# Side-chain replacements in a nanobody against a Caenorhabditis DUF148 protein

The target was a DUF148 domain-containing protein from Caenorhabditis: MDVPFQNPDVLRLAELQVNPILDALNNAFDEFSRVVKARPSLTTAVIVENIREELIGFVNVITMQMNTGNVTGLVNHLLDAQNMTQKIIMVTRKIRFENGCRGFHVTD

The starting binder was a nanobody of 118 residues: ELQLVESGGGLVQAGGSLTVSCAASGFTFSTFNMGWSRQAPGKERELVAYITKGGRTLYEDTVKGRFTISRDNAKNTLYLQMNSLKPEDTAMYYCARRGPYNPFDLYWGQGTQVTVSG

Here is the predicted structure of the unmutated complex.
């Protein structure tokens, strides 16, 4: 079994997968932001800002891990980014589906 | 373990002032963004004030200029100073913590009642 940290081919493969994962997260965030703007509130503005802070954190840590060859850490953060993407998609879908008069709320 | 305990609520005359406090324990308070939410009878819970771990503050429009959120990281305590109180500020006030690693992770306490008469 290859040791991912010290194998340049594994690092190249991780880099080739990174952009699609971060793009999916950015796209989910953009759609969430667009959907919550239809019913603006301090609560939704705060959630948007918190997601933005997490995105910046993911990009910074993943960039460092790519530059230093920390493949194990990179894989873990990519999995975390995918997890966050799915949570954002689920909440966005609930908001869109329940919009307006059904009593659905972004958690406060 | 994880606890948010609100206090300082009570009955106050319109135009008056009141400060509510939130004692936090069971987590590293200084690393979390915090907020105050309120719920009036028959209404949805709403965030009225928010403070980041770095001290930046945000307010709901109807309380801006009247309410001040602050934190004391040495005492693990969150504050909401409410001035120029109106009857429509009557609500249960909840201390809220939102997680830095999951933006949908929200935890809040049992609340403290603020009642504004007049």
């Amino acid at each position: 079994m290859d040791v991912p940290f010290q194998n340049p081919d594994v690092l190249r493969l991780a880099e080739l997968q990174v952009n699609p994962i971060l793009d999916a997260l950015n796209n989910a965030f953009d759609e969430f932001s667009r959907v919550v703007k239809a019913r603006p509130s301090l609560t939704t503005a705060v959630i948007v800002e918190n997601i933005r802070e997490e995105l910046i954190g993911f990009v910074n840590v993943i960039t460092m891990q790519m530059n230093t060859g920390n493949v194990t850490g990179l894989v873990n953060h990519l999995l975390d980014a995918q997890n966050m993407t799915q949570k954002i998609i689920m909440v966005t879908r609930k908001i869109r589906f329940e919009n307006g008069c059904r009593g659905f709320h972004v958690t406060d | 373990e994880l606890q948010l305990v609100e206090s300082g609520g009570g009955l106050v005359q319109a135009g008056g002032s009141l400060t509510v406090s939130c004692a936090a324990s069971g987590f590293t308070f200084s690393t979390f963004n915090m907020g105050w939410s309120r719920q009036a009878p028959g209404k949805e819970r709403e965030l009225v004030a928010y403070i980041t771990k770095g001290g930046r503050t945000l307010y709901e429009d109807t309380v801006k200029g009247r309410f001040t959120i602050s934190r004391d990281n040495a005492k693990n305590t969150l504050y909401l100073q409410m001035n120029s109180l109106k009857p429509e500020d009557t609500a249960m006030y909840y201390c809220a913590r939102r997680g830095p690693y999951n933006p949908f992770d929200l935890y809040w306490g049992q609340g403290t009642q603020v009642t504004v008469s007049g």

The site was a largely helical surface. From the binder's CDR3 loop, Pro103 and Phe104 rested against target Phe32, Ile47, Ile51, Met84, Lys87, Ile88 and Val91. CDR2 faced target Val46, Glu49 and Asn50, while the framework reached target Leu42, Val46 and the terminal Asp108. Numbering is sequential along each chain and follows no antibody scheme.

All structures and binding outcomes described here are computed predictions, with no measured affinities behind them. Each variant was compared with its parent sequence, the best design available at that point.

## Leu58Asp/Tyr59Leu

In CDR2, Leu58 grazed target Leu42, Val46 and Glu49, and Tyr59 grazed Leu42. Replacing them with aspartate and leucine weakened predicted binding, and the starting sequence was kept. No reliable bound arrangement emerged. A carboxylate may be unwelcome beside nonpolar residues and a glutamate, but the two replacements were not separated.

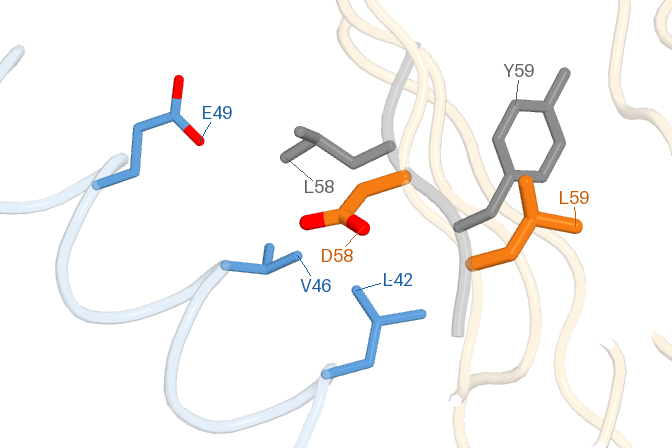
Binder Leu58Asp/Tyr59Leu, with old side chains in gray, new ones in orange, and target Leu42, Val46 and Glu49 in blue. These views use one predicted model apiece and draw its polar contacts as dashes; the text counts only contacts that most of the models share.

## Phe104Trp

Tryptophan replaced binder Phe104, whose ring lay among target Phe32, Ile47, Ile51, Lys87, Ile88 and Val91. Predicted binding was weaker, and the complex could not be modelled with confidence. This mostly hydrophobic pocket may have lacked room for the larger indole.

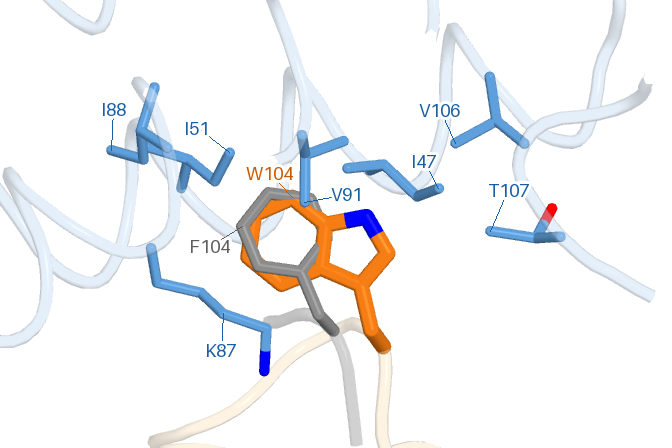
Binder Phe104Trp with target residues including Ile47, Ile51, Lys87, Ile88 and Val91.

## Pro103Met

The neighbouring Pro103, which rested against target Ile51 and Met84, was changed to methionine. This variant was predicted to bind more weakly, and its placement was uncertain. Methionine is also nonpolar, so proline's compact shape or its restraint on the backbone was probably what mattered.

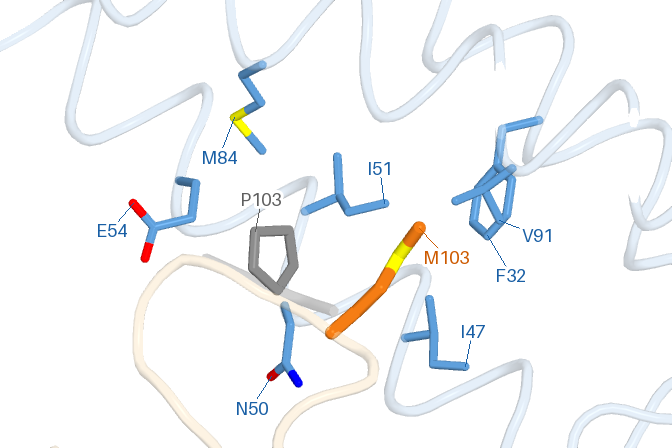
Binder Pro103Met with target residues including Asn50, Ile51, Glu54 and Met84.

## Asn102Gln

Binder Asn102, in marginal contact with target Lys87, was lengthened to glutamine. Weaker predicted binding followed, with no dependable model of the new contacts. Since the amide was preserved, its distance from the loop backbone may have been important.

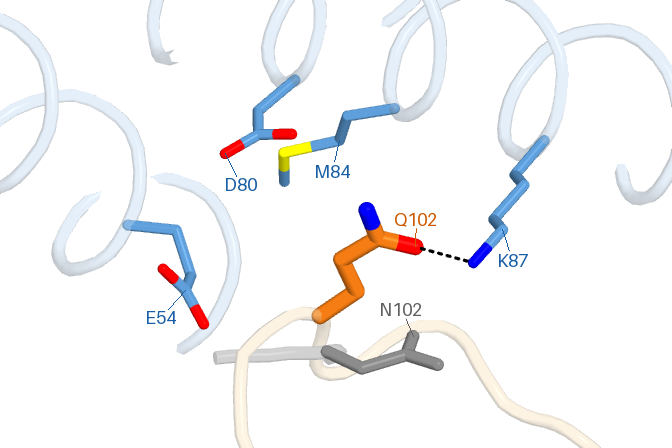
Binder Asn102Gln with target Glu54, Asp80, Met84 and Lys87.

## Thr52Ile/Arg98Gln

Isoleucine replaced CDR2 Thr52, which had no consistent target contact, and glutamine replaced CDR3 Arg98, which lay against target Ile47. Predicted binding became stronger, and this variant became the parent sequence.

Binder Ile52 now leaned on target Glu49, and binder Gln98 and Tyr50 on target Asn50. Binder Lys53 gained a salt bridge to target Glu53, while binder Ser37 and Leu106 lost their contacts with target Asp108. A closer fit along the helix plausibly outweighed those losses, although neither replacement could be credited alone.

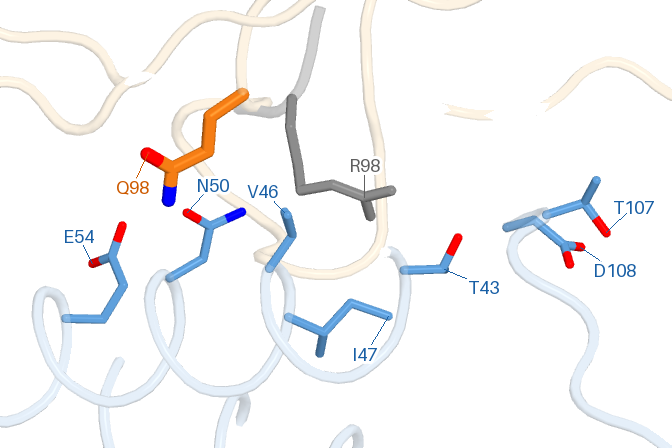
Binder Arg98Gln with target residues including Val46, Ile47, Asn50 and Asp108.

## Tyr59Trp

Binder Tyr59, at the fringe of target Leu42, was enlarged to tryptophan. Predicted binding was essentially unchanged, so the parent sequence stood. The indole met Leu42 just as lightly, and although binder Leu58 settled against target Ala45 and Val46, this brought no evident benefit.

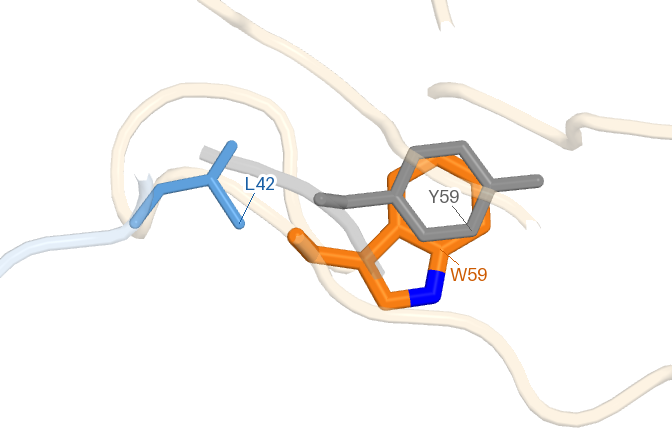
Binder Tyr59Trp beside target Leu42.

## Arg56Lys/Asp105Gly

Binder Arg56 formed a salt bridge with target Glu49 while lying near the like-charged target Arg52, and binder Asp105 brushed target Asp108. Changing them to lysine and glycine left predicted binding about the same, and neither change was carried forward. Lys56 kept the bridge, Gly105 had no lasting contact, and binder Leu58 gained packing against target Val46. Either cation apparently suited Glu49.

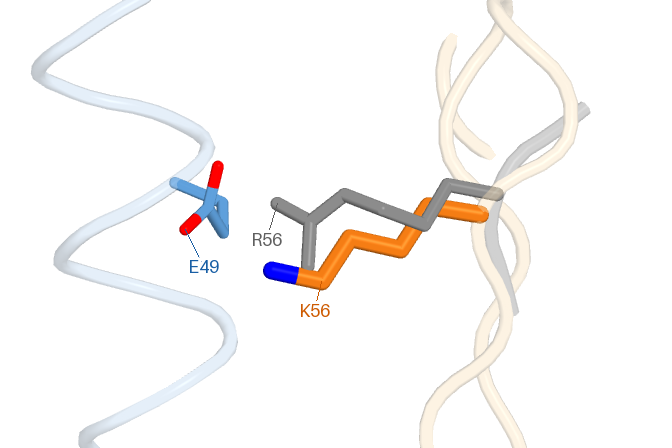
Binder Arg56Lys beside target Glu49.

## Leu58Tyr

Tyrosine took the place of binder Leu58, which lightly touched target Leu42, Val46 and Glu49. The prediction was for weaker binding. The ring lay against Glu49, which lost both its packing with binder Ile52 and its salt bridge to binder Arg56. The bulkier side chain seemed to fit poorly here, displacing more useful partners.

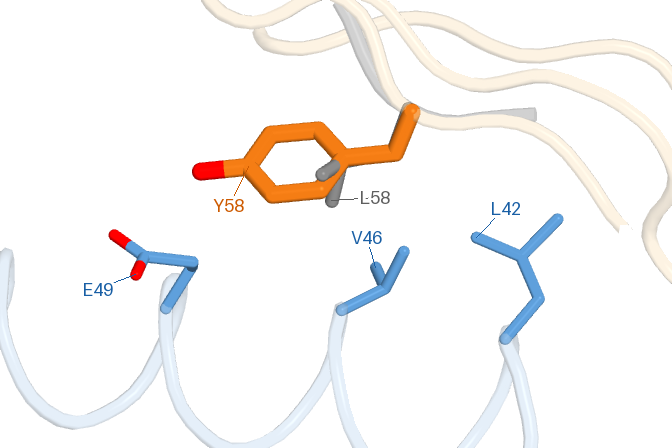
Binder Leu58Tyr with target Leu42, Val46 and Glu49.

## Tyr59Trp/Leu106Tyr

This variant combined tryptophan at binder Tyr59, which skimmed target Leu42, with tyrosine at CDR3 Leu106, which had no persistent contact in the parent sequence. Binding was predicted to be weaker. Trp59 still skimmed Leu42, and Tyr106 only just reached target Val46, Ile47 and Asn50. Binder Leu58 and Glu60 gained packing against target Val46 and Leu42, respectively. Because Tyr59Trp alone had been neutral, Leu106Tyr was the likely liability, though the contacts did not show why.

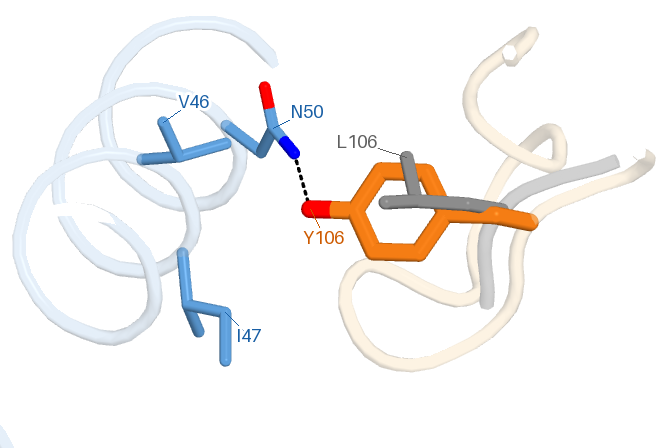
Binder Leu106Tyr with target Val46, Ile47 and Asn50.

## Leu58Tyr/Leu106Tyr

Tyrosines replaced both binder Leu58, loosely adjoining target Leu42, Val46 and Glu49, and the unengaged binder Leu106. Together they weakened predicted binding. Tyr58 rested on target Val46, while Tyr106 scarcely reached it. No contacts were lost elsewhere this time, so disruption around Glu49 could not be the whole explanation for these tyrosine variants.

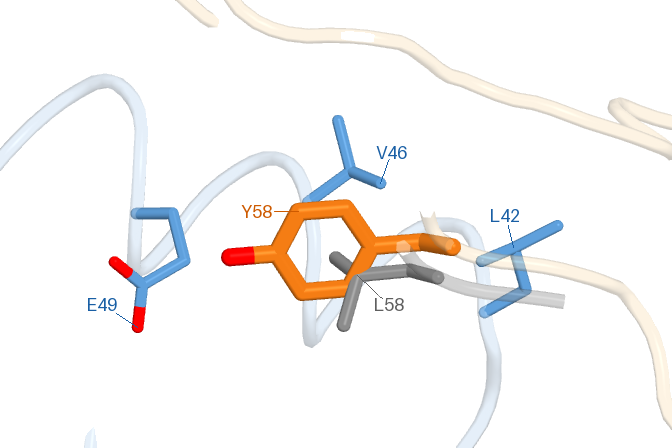
The Leu58Tyr replacement of this binder pair, with target Leu42, Val46 and Glu49.

## Tyr59Trp/Tyr101Gly

Binder Tyr59, in slight contact with target Leu42, became tryptophan, and CDR3 Tyr101, which had no stable target partner, became glycine. The pair gave stronger predicted binding and was adopted into the parent sequence.

The backbone of Gly101 formed a hydrogen bond with target Glu54, whereas Trp59 stayed peripheral. New packing joined binder Lys53 to target Glu53, and binder Leu58 to target Ala45 and Val46. Tyr59Trp alone had made little difference to the same parent sequence, which pointed to Tyr101Gly. Removing the ring and freeing the backbone probably let the loop approach Glu54.

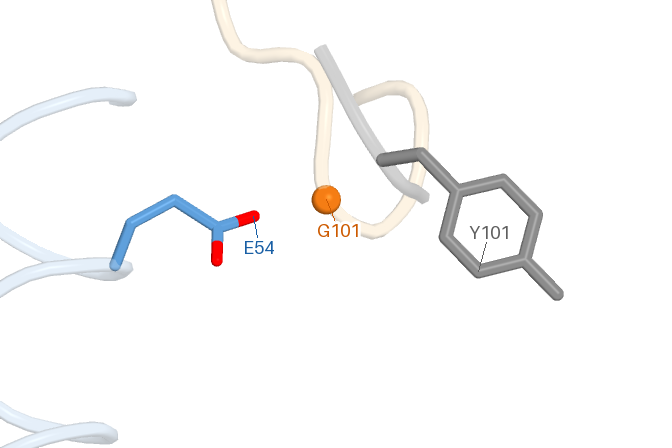
Binder Tyr101Gly beside target Glu54.

## Trp59Tyr/Gly101Asp

Binder Trp59, bordering target Leu42, was returned to tyrosine, and aspartate replaced Gly101, the backbone partner of target Glu54. Predicted binding was weaker than for the parent sequence. Asp101 lacked that hydrogen bond and only grazed target Met84 and Lys87. Binder Asn33 gained a hydrogen bond to target Glu53, but binder Tyr50, Lys53 and Leu58 each lost some packing. With the exchange at position 59 previously neutral, aspartate was the likelier cause, perhaps through reduced backbone freedom or repulsion from Glu54.

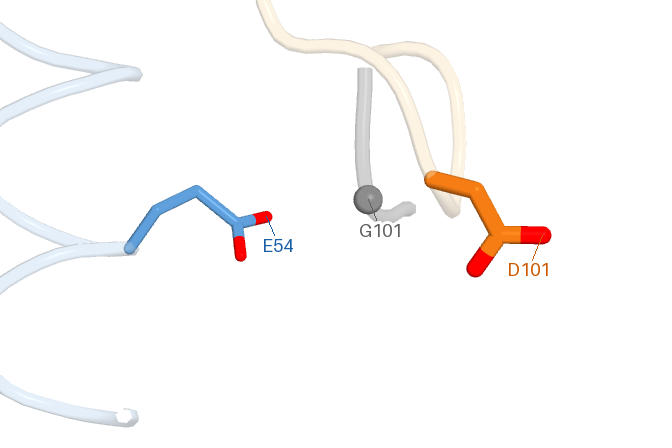
Binder Gly101Asp beside target Glu54.

## Gly99Asn

In CDR3, Gly99 made only glancing contact with target Glu54 and was replaced by asparagine. Predicted binding strengthened, making this the new parent sequence. Asn99 touched Glu54 just as faintly. Binder Gln98 lost its packing against target Asn50 and its hydrogen bond to that residue's backbone, and binder Lys53 lost its packing against target Glu53. These contacts did not explain the gain; an effect on loop conformation was one possibility.

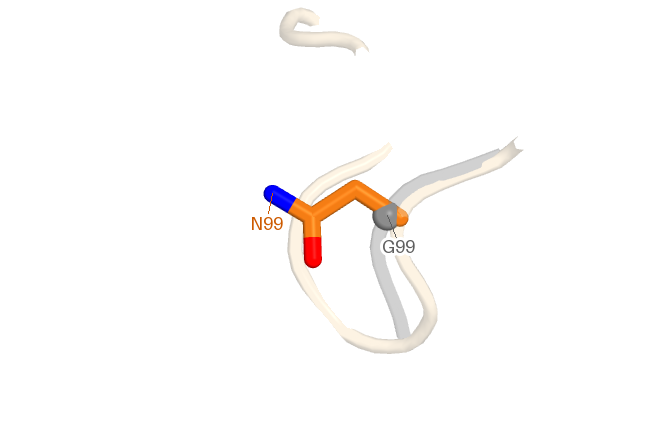
Binder Gly99Asn, with no target residue near enough to be drawn.

## Tyr50Asn/Asn102Leu

Binder Tyr50 covered target Val46 and hydrogen-bonded to target Asn50, while binder Asn102 by now hydrogen-bonded to target Lys87. With asparagine and leucine in their respective places, predicted binding was far weaker. The binder could no longer be placed reliably. Losing an aromatic surface in CDR2 and a polar partner in CDR3 may have loosened both loops, but the share of each was unknown.

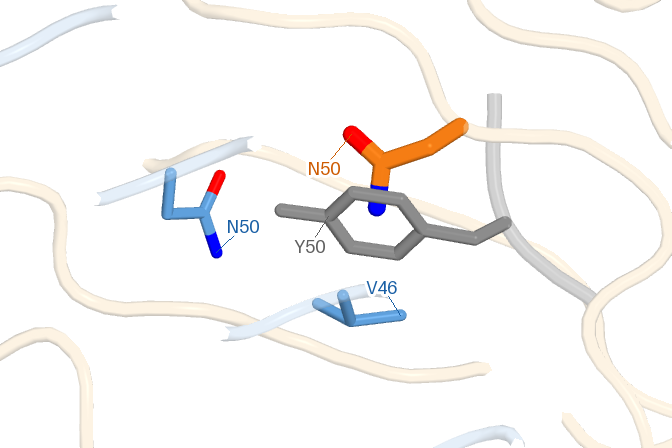
Binder Tyr50Asn with target Val46 and Asn50.

## Gln98Leu/Gly101Leu

Leucine replaced both binder Gln98, then hydrogen-bonded to target Glu53, and binder Gly101, whose backbone bonded to target Glu54. The result was much weaker predicted binding, without a trustworthy bound structure. A leucine side chain cannot reproduce glutamine's hydrogen bond, and bulk at position 101 might obstruct the backbone's approach. Either or both could have been responsible.

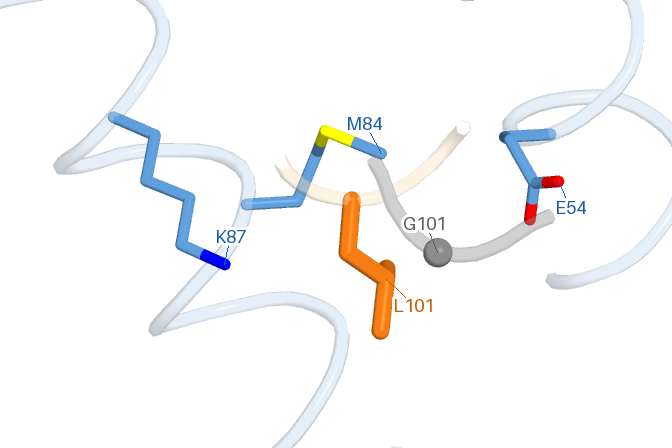
Binder Gly101Leu with target Glu54, Met84 and Lys87.

## Arg56Lys

Binder Arg56, the salt-bridge partner of target Glu49, was changed to lysine on its own. Predicted binding held roughly steady, and arginine was retained. Lysine preserved the bridge, suggesting that positive charge mattered more than the shape of the group carrying it.

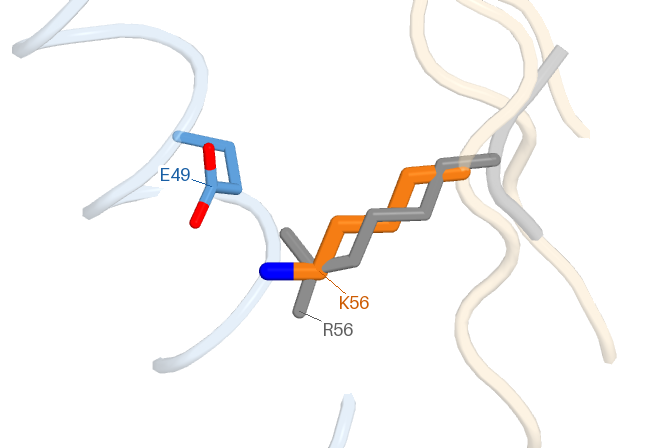
The single binder replacement Arg56Lys, with target Glu49.

## Tyr50Ala

Binder Tyr50, which lay over target Val46 and hydrogen-bonded to target Asn50, was shortened to alanine. This weakened predicted binding. Ala50 hardly reached Val46 and made no such hydrogen bond, and binder Pro103 lost its packing against target Glu54. The tyrosine thus appeared to contribute directly, and perhaps also to help seat CDR3.

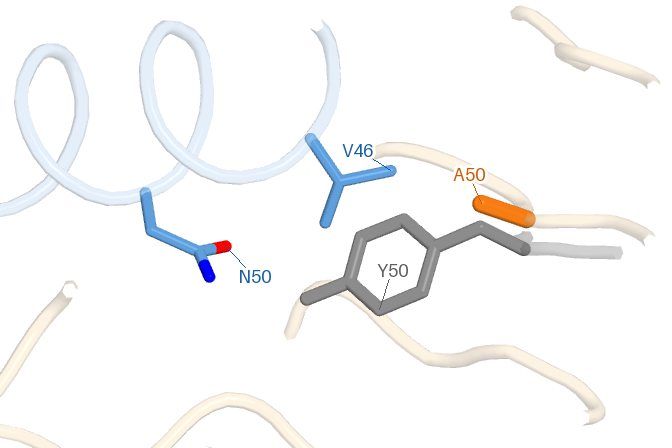
Binder Tyr50Ala with target Val46 and Asn50.

## Leu58Trp

Tryptophan replaced binder Leu58, which sat loosely against target Leu42, Val46 and Glu49. The variant had weaker predicted binding. Trp58 packed against these same residues, and binder Glu60 against target Leu42. However, target Glu49 lost its contacts with binder Ile52 and Arg56, and binder Asn33 lost a hydrogen bond to target Asn50. As with Leu58Tyr alone, the added packing seemed to cost more valuable interactions.

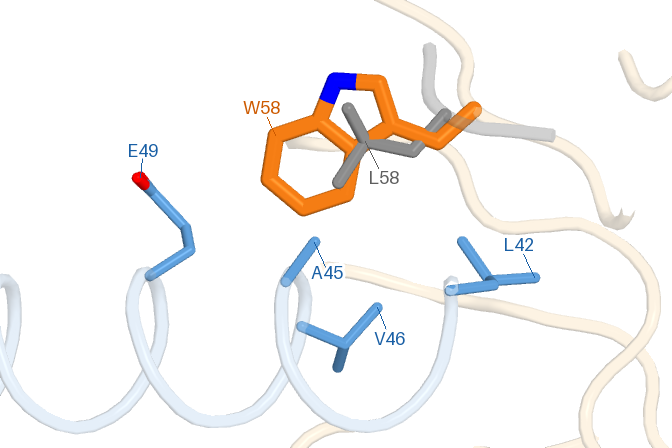
Binder Leu58Trp with target Leu42, Ala45, Val46 and Glu49.

## Thr52Ile/Tyr59Trp/Arg98Gln/Gly99Asn/Tyr101Gly

The best design overall carried these five replacements: ELQLVESGGGLVQAGGSLTVSCAASGFTFSTFNMGWSRQAPGKERELVAYIIKGGRTLWEDTVKGRFTISRDNAKNTLYLQMNSLKPEDTAMYYCARQNPGNPFDLYWGQGTQVTVSG

Its predicted binding was far stronger than that of the starting nanobody, and its interface was modelled with confidence.

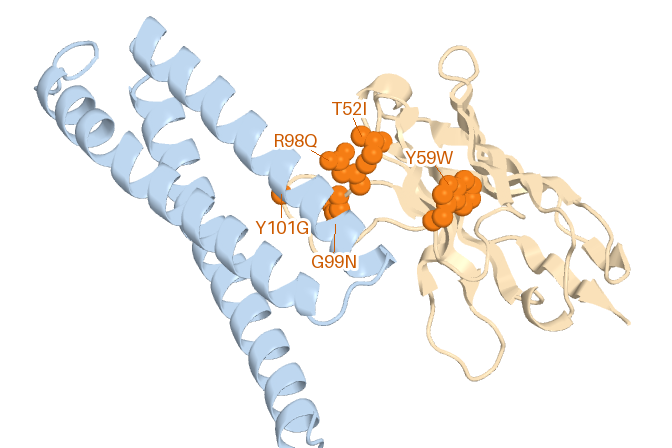
The whole final complex, with the target in pale blue, the binder in pale orange, and side chains that differ from the start as orange spheres.

The predictions favored a compact hydrophobic anchor bordered by polar contacts. Binder Phe104 occupied the pocket around target Phe32, Ile47, Ile51, Ile88 and Val91, with binder Pro103 beside it and binder Asn102 bonded to target Lys87. Even chemically similar replacements at these positions weakened predicted binding. Framework Leu47 covered target Leu42 and Val46, and binder Tyr50 supplied both a ring for Val46 and a hydrogen bond for target Asn50.

Along the target's acidic stretch, the models favored cations and hydrogen-bond donors. Target Glu49 accepted arginine or lysine at binder position 56, with Ile52 alongside. Target Glu53 was met by binder Lys53, Asn33 and Gln98, and target Glu54 by the backbone of binder Gly101. Asparagine was preferred to glycine at binder position 99 for reasons that remained unclear, while position 59 tolerated tyrosine or tryptophan.

The predictions argued against aromatic bulk at binder positions 58 and 106, against shortening Tyr50, and, less directly, against restoring a side chain at position 101. Extra packing was not enough to strengthen predicted binding, particularly when it displaced the partners of target Glu49.